A tryptophan on one of the target's helices marks this site, beside a stretch of hydrophobic side chains bordered by charged ones. The target is an ACT domain-containing protein from a Candidatus Lokiarchaeota archaeon, and the binder is a 63-residue miniprotein. All structures and outcomes here are computed, so real binding may differ.

Target: MSKDNSNILENFWENIYEIFERKPKRESVIKLLLQLGFSIKKIDIIDNKKEDSENKKPYKVKVYCGKVKIPTRSIADALDIDRRSVISAIEDIAEISELYKIFSNIKPAGLFLEGQNRSIIEITANSKESGIIAKVTELIADENISVRQILATDPDLDPNPKLIILTNREITGDIMAKILEVNGVETATFIKG

Starting binder: MSWEEILRRLSRNYQNPEGAELLREFALRMAARDNGGKASPEVERAADEFYEAVVRAHEAASQ

Predicted starting complex, target first:
Amino acid sequence: MSKDNSNILENFWENIYEIFERKPKRESVIKLLLQLGFSIKKIDIIDNKKEDSENKKPYKVKVYCGKVKIPTRSIADALDIDRRSVISAIEDIAEISELYKIFSNIKPAGLFLEGQNRSIIEITANSKESGIIAKVTELIADENISVRQILATDPDLDPNPKLIILTNREITGDIMAKILEVNGVETATFIKG
Amino acid sequence: MSWEEILRRLSRNYQNPEGAELLREFALRMAARDNGGKASPEVERAADEFYEAVVRAHEAASQ
């Protein structure tokens, strides 16, 4: 039993190595997916037209960042490789259930897009006022709402700096009103996911 | 980017424990291939920490 299971697992990893053996373009694709928080998704094809292509799979494989589709041409351009290499790489990993489990569960690096309730709050503020982030996050924490992520634009590069806060559940209007009262906060916008 | 850097970045952006266990194993084997047969201690630590962080985050979300 355990010996048979070990033998099956070794054969699985040998097949994985064959996919990436001497194919650095494919490895660069999967590393980019992991680095940028891109996932893959099988999209079923109900084809009312016959495809004459070499690929007659019942699905196509697409790349997503959360709910946003990422064109394979953009990935190819970023890696300076041909688009067909990107398509081949994501198709190869999608055909193997263990790899698909790995690469279909990658979340966006800057945003949580899981099926849980979430809020996105965009705040603009006077970048010269100190402590704005601390005061805003304290108001959110006082209501037992977790701050999952904070993104701040670089004030040296953006004349209208923004603070984007992702919370684990919806912010109430009362909390939004308190955020707007924080000295230096100019706008606060609730963005529902 | 190295497998150590990838694993450390993913710890907050991965919530599926089964997928994380598979990714841990995949990353260790890929890094071992690149490092003469054995992943470095740094990659091994990053892989373990990645998996533990995903499990902790998953358990917290289930409460």
């Amino acid at each position: 039993m355990s010996k048979d299971n070990s033998n099956i697992l070794e054969n699985f990893w040998e097949n994985i190595y064959e996919i990436f053996e001497r194919k650095p373009k494919r490895e660069s694709v999967i590393k980019l997916l992991l680095q940028l928080g891109f996932s893959i998704k099988k999209i079923d094809i109900i084809d009312n037209k016959k495809e004459d292509s070499e690929n007659k799979k019942p699905y196509k494989v697409k790349v997503y960042c959360g709910k946003v589709k990422i064109p394979t041409r953009s990935i190819a351009d970023a890696l300076d490789i041909d688009r067909r290499s990107v398509i081949s790489a994501i198709e190869d990993i999608a055909e193997i259930s263990e790899l698909y489990k790995i690469f279909s569960n990658i979340k966006p690096a800057g945003l949580f897009l899981e099926g849980q309730n979430r809020s996105i709050i965009e705040i603009t503020a006077n970048s010269k006022e100190s402590g704005i982030i601390a005061k805003v996050t304290e108001l959110i924490a006082d209501e037992n709402i977790s701050v999952r992520q904070i993104l701040a634009t670089d004030p040296d590069l953006d004349p209208n700096p923004k603070l984007i806060i992702l919370t684990n559940r919806e912010i109430t209007g009362d909390i939004m009103a308190k955020i707007l009262e924080v000295n230096g906060v100019e706008t606060a916008t609730f963005i529902k996911g | 980017m190295s497998w150590e850097e990838i694993l450390r970045r993913l710890s907050r952006n991965y919530q599926n424990p089964e997928g994380a266990e598979l990714l841990r194993e995949f990353a260790l084997r890929m890094a071992a291939r690149d490092n003469g047969g054995k992943a470095s201690p740094e990659v091994e630590r990053a892989a373990d920490e990645f998996y533990e962080a995903v499990v902790r985050a998953h358990e917290a979300a289930s409460q």

The binder's second helix lays F26 against that tryptophan, the target's W13, while its first helix and the following loop meet neighboring surface. Edits always name binder residues.

## Design 1: M1K+I6E

The binder's M1, at the chain's tip, touches target Q35, and I6, in the first helix, rests against target K31 and L34. Does M1K+I6E affect binding?

It seems to: predicted binding weakens sharply, and the binder finds no reliable pose. A charge beside the target's L34 is probably costly, though either edit could be responsible.

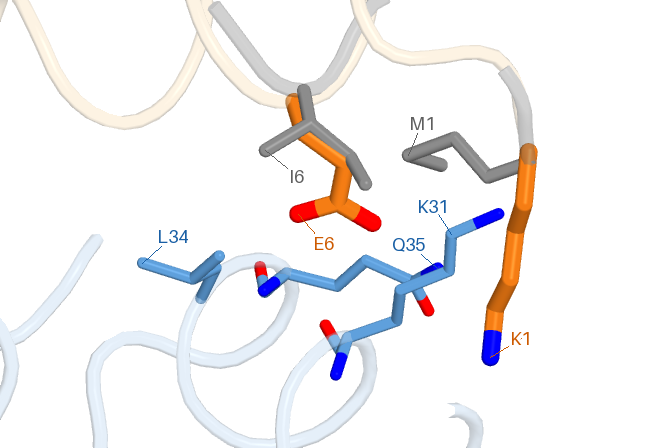
M1K+I6E overlaid on the earlier pose near target K31, L34 and Q35, with old side chains gray, new ones orange and target residues blue. Only one of the repeated predictions is pictured each time, with dashes for its possible hydrogen bonds; the description keeps to bonds found in a majority of the models.

## Design 2: N13K+A57W

The binder's loop residue N13 shares a backbone hydrogen bond with target K107 and touches A109. A57, in the third helix, has no lasting target contact. Should we expect N13K+A57W to leave binding intact, or change it?

Change it, much for the worse: no dependable pose is predicted. Lysine may be unwelcome near the target's K107, or tryptophan may crowd the binder's own fold.

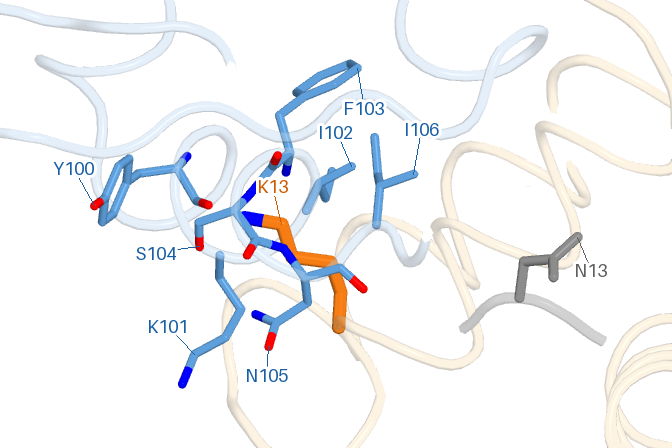
N13K overlaid on the earlier pose near target residues Y100 to I106.

## Design 3: I6Q+L10V

The binder's I6 and L10 both lean on target L34, and I6 also meets K31. Does the I6Q+L10V variant enhance binding?

No, it greatly reduces predicted binding, leaving the pose uncertain. Polar glutamine may cover the target's leucine poorly, and valine is a weaker helix former than leucine.

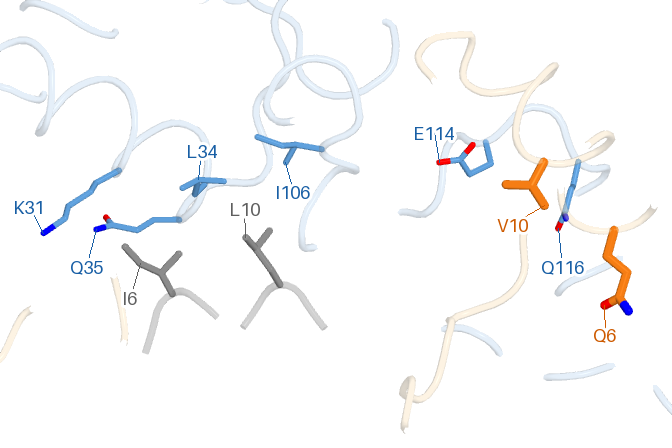
I6Q+L10V overlaid on the earlier pose near target K31, L34 and Q35.

## Design 4: L22I+R29P

In the binder's second helix, L22 contacts target E98, K101 and I102. R29 forms a salt bridge with target E10 and lies against W13 and Y17. Will L22I+R29P make a difference?

It appears so: modelled binding falls steeply, with no settled pose. Proline is the likelier cause, since it removes the salt bridge and tends to break helices, but the isoleucine is not tested alone.

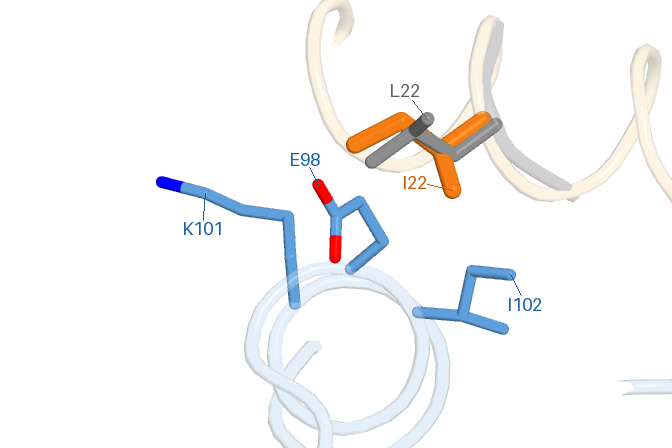
L22I overlaid on the earlier pose near target E98, K101 and I102.

## Design 5: I6F+Q15P

The binder's I6 sits against target K31 and L34, and Q15, in the loop, against target K107. Would I6F+Q15P preserve binding or alter it?

Alter it: the prediction is far worse and offers no trustworthy pose. The aromatic ring may be too bulky, or proline may force the loop out of shape.

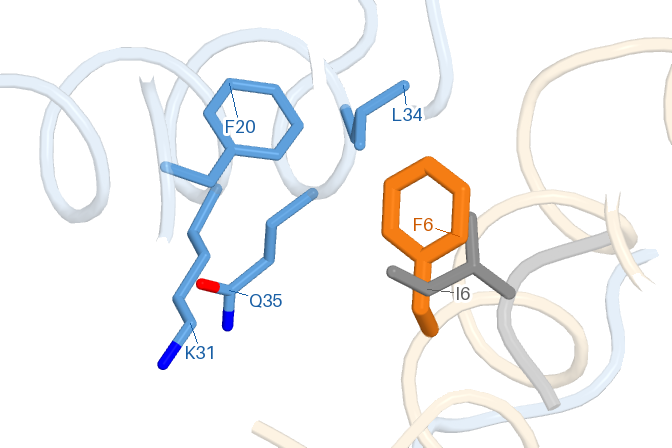
I6F near target F20, K31, L34 and Q35.

## Design 6: L22M+E25F

The binder's L22 meets target E98, K101 and I102, while E25, a turn further on, touches target W13. Does L22M+E25F strengthen binding?

No, expected binding is much weaker, and the pose is unresolved. Phenylalanine beside tryptophan looks attractive, but there may be no room for it, or flexible methionine may fit less snugly than leucine.

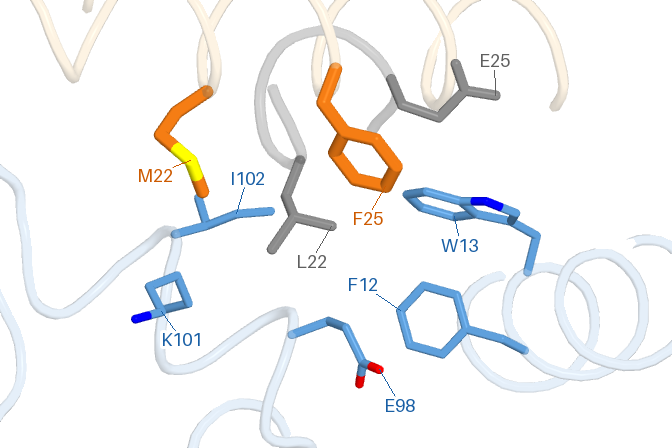
L22M+E25F overlaid on the earlier pose near target W13, E98, K101 and I102.

## Design 7: D34R

The binder's D34, at the end of the second helix, lies close to target E27, and both are negative. Does D34R affect binding?

It seems to: predicted binding weakens greatly, and no clear pose emerges. The contacts do not explain this, since reversing the charge should relieve repulsion. Perhaps the aspartate supports the binder's own structure, which has R33 next door.

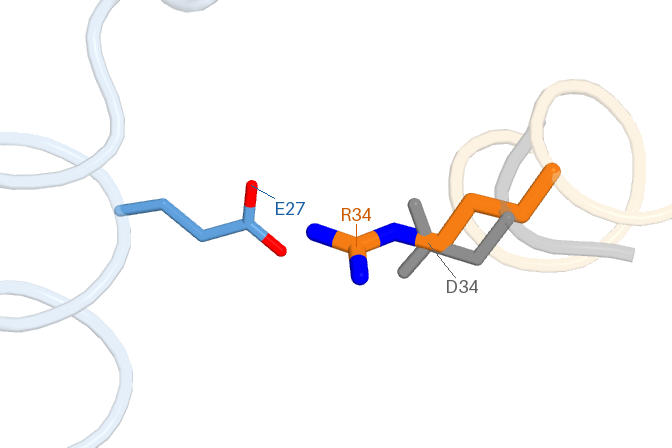
D34R overlaid on the earlier pose near target E27.

## Design 8: Q15E

The binder's Q15 rests on target K107. Should we expect Q15E to leave binding intact, or change it?

Change it, for the better, according to the prediction. E15 still rests on K107, while the binder's E18 loses its packing against target K101. Glutamate keeps glutamine's reach and adds a negative charge that probably suits the lysine, although no new salt bridge appears. Q15E is carried forward in the best design so far.

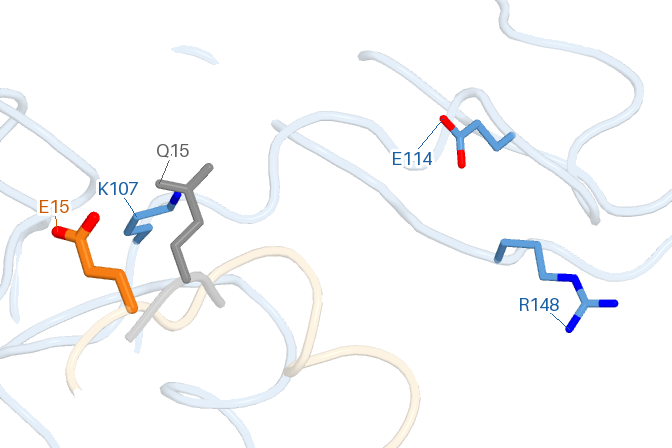
Q15E near target K107, E114 and R148.

## Design 9: Y14W+E15D

The binder's loop residue Y14 hydrogen-bonds to the target's backbone at I102 and nestles against N105 and I106. E15 touches target K107. Does the Y14W+E15D variant enhance binding?

No, computed binding is far below that of the best design so far, with no secure pose. Both edits look conservative, yet tryptophan lacks tyrosine's hydroxyl and aspartate shortens the reach toward K107. Either could matter.

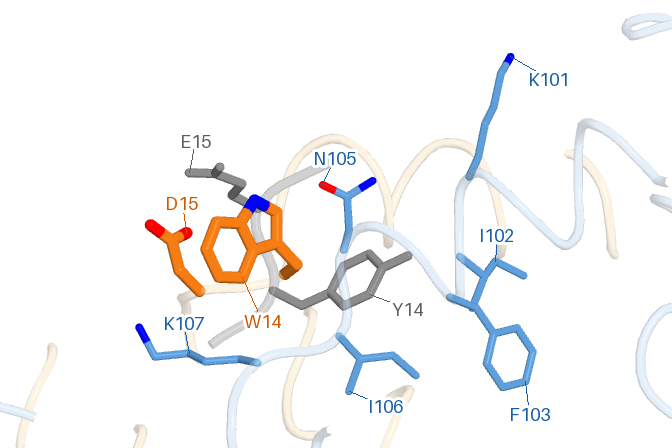
Y14W+E15D near target I102, N105, I106 and K107.

## Design 10: Y14S+M30F

The binder's Y14 lies along the target's backbone near I102, and M30, in the second helix, contacts target F20 and E27. Will Y14S+M30F make a difference?

It appears so: predicted binding drops heavily, and the binder's placement is doubtful. Serine keeps a hydroxyl but probably cannot reach as tyrosine does, and a rigid ring may not fit where methionine bends.

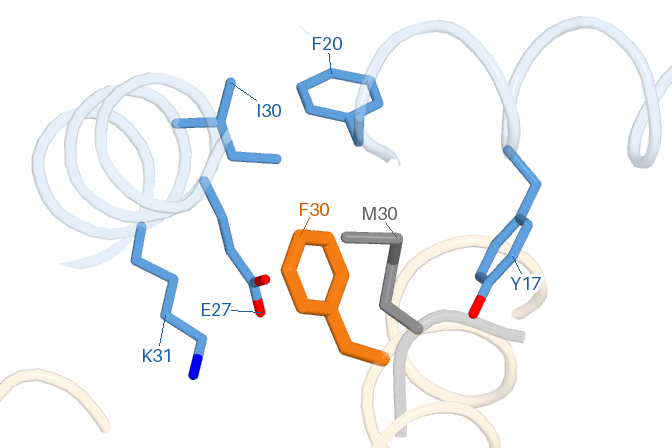
M30F overlaid on the earlier pose near target Y17, F20 and E27.

## Design 11: R9I+L10A

In the binder's first helix, R9 touches target F112 and L10 touches target L34. Would R9I+L10A preserve binding or alter it?

Alter it, and the predicted change is an improvement. I9 now meets target Q35, A10 has no persistent target contact, and the binder's N13 stops packing against K107. Smaller side chains may let the helix settle more comfortably, though neither edit can be credited alone. Both join Q15E in the best design so far.

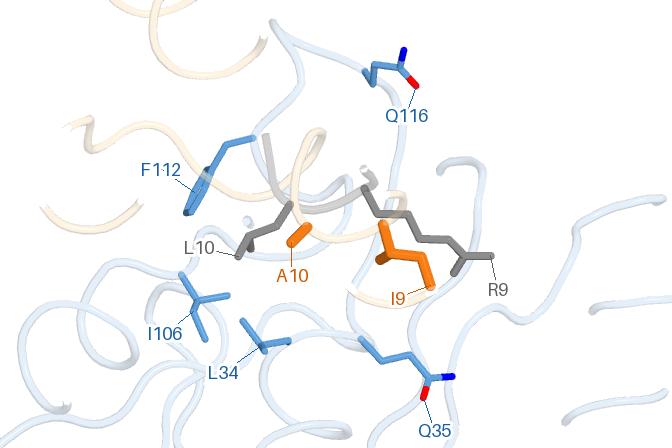
R9I+L10A near target L34, Q35 and F112.

## Design 12: N13K

The binder's N13 holds its backbone hydrogen bond with target K107. Does N13K alone strengthen binding?

No, it reduces modelled binding by a wide margin. K13 keeps the bond and adds contacts with target G37, I106 and A109, so touching more is no guarantee of a gain. A positive charge in this mostly nonpolar spot near K107 may be the problem, which would also fit design 2.

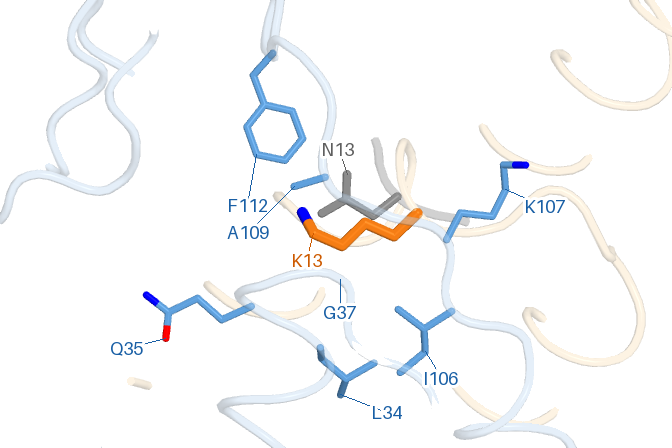
N13K near target G37, I106, K107 and A109, with the old binder overlaid on the new pose.

## Design 13: I6V+E25R

The binder's I6 contacts target K31 and L34, and E25 contacts target W13. Does I6V+E25R affect binding?

It seems to: predicted binding weakens. Both new residues keep those partners. Elsewhere, the binder's W3 reaches target E27 as M30 loses it, and N13 gains a hydrogen bond to the backbone of target L34. Valine may fill the space less well, but the contacts give no clear cause.

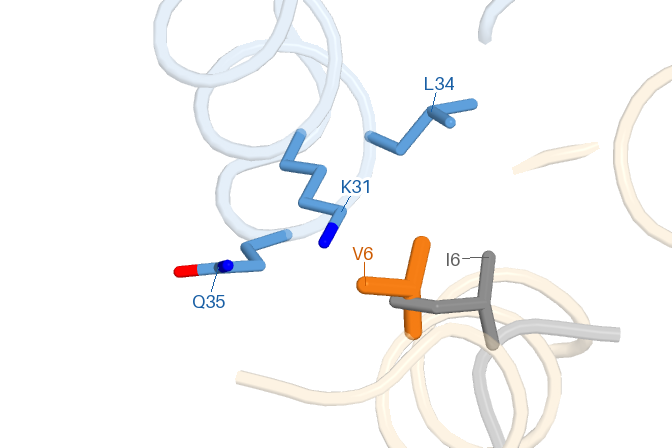
I6V near target K31, L34 and Q35.

## Design 14: I6L+K38R

The binder's I6 again starts against target K31 and L34, while K38, in a loop, makes no regular target contact. Should we expect I6L+K38R to leave binding intact, or change it?

Change it: the prediction improves. L6 keeps both partners and adds target Q35, although the binder's M1 loses a backbone hydrogen bond to K31. R38 stays clear of the target. Leucine's shape and liking for helices are a plausible explanation, but an indirect effect of arginine cannot be excluded. Both edits are carried forward.

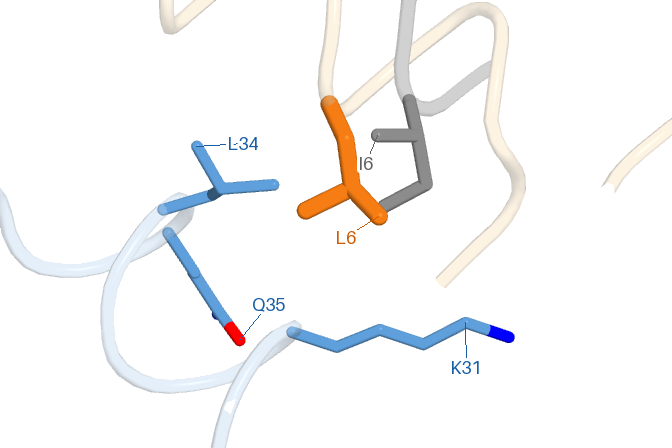
I6L near target K31, L34 and Q35.

## Design 15: D34M

The binder's D34 still sits near the like charge of target E27. Does the D34M variant enhance binding?

No, expected binding is far weaker than for the best design so far, without a convincing pose. Neutral and positive replacements have now both fared badly, suggesting that aspartate does something the target contacts do not reveal.

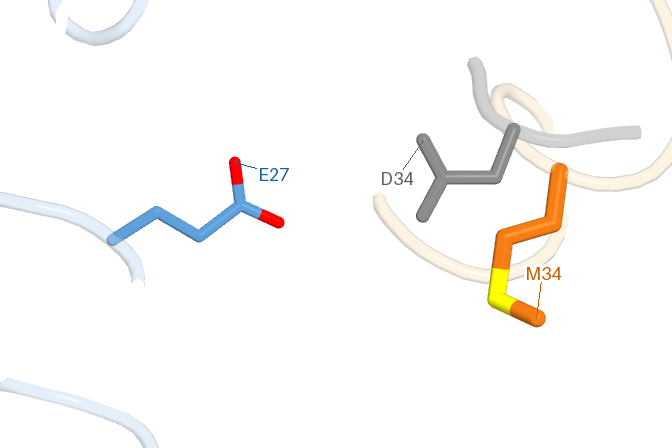
D34M overlaid on the earlier pose near target E27.

## Design 16: M1Q+E18N

The binder's M1 touches target Q35, and E18, early in the second helix, forms a salt bridge with target K101. Will M1Q+E18N make a difference?

It appears so: computed binding deteriorates badly, and the pose shifts. Q1 has no stable contact, N18 only grazes target G110 and F112, and the binder's N13 loses both its backbone bond with K107 and its contact with A109. Removing the salt bridge may free the binder to slide, though M1Q could contribute.

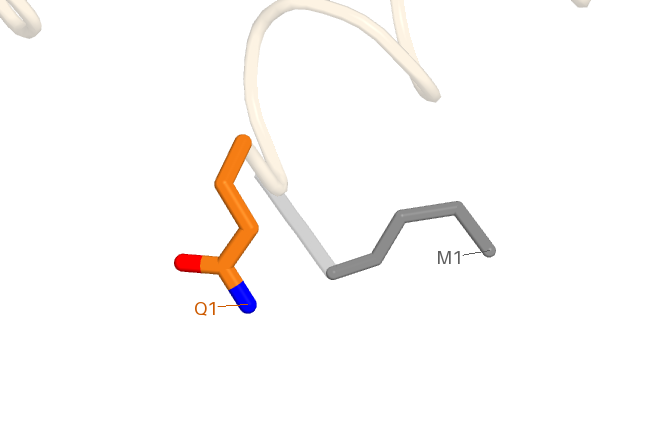
M1Q, with the old binder overlaid on the new pose and no target residue close enough to draw.

## What the target wants

The best overall is design 14, carrying I6L+R9I+L10A+Q15E+K38R. It has a confidently modelled interface and is predicted to bind far better than the starting binder.

Final binder: MSWEELLRIASRNYENPEGAELLREFALRMAARDNGGRASPEVERAADEFYEAVVRAHEAASQ

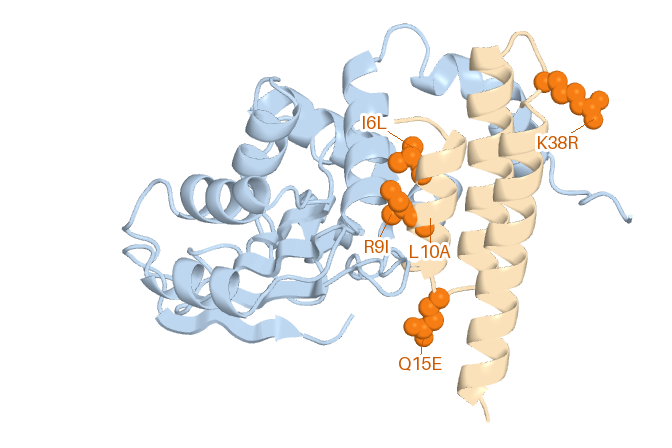
The final complex, with the target pale blue, the binder pale orange and the side chains changed from the start as orange spheres.

The predictions favor a hydrophobic center on the binder's second helix. F26, never edited, sits among the target's W13, I16, F20, I30, L99, I102 and F103, flanked by the binder's L22, L23 and M30. At the edges, the binder's E18 pairs with target K101 and R33 with target E27, while R29 lies against target W13.

On the first helix, they favor W3 and a medium-sized aliphatic residue at position 6, with leucine faring best, over the target's K31 and L34. Isoleucine at 9 with alanine at 10 also does well. In the loop, they favor asparagine at 13, tyrosine at 14 and glutamate at 15, along the target's stretch from I102 to A109.

The clearest things to avoid are lysine at binder position 13 and arginine or methionine in place of D34, each predicted to be costly alone. Evidence from paired edits is less certain, but it argues against polar or aromatic side chains at 6, proline in the binding helix or loop, replacing Y14, and giving up the negative charge at 18.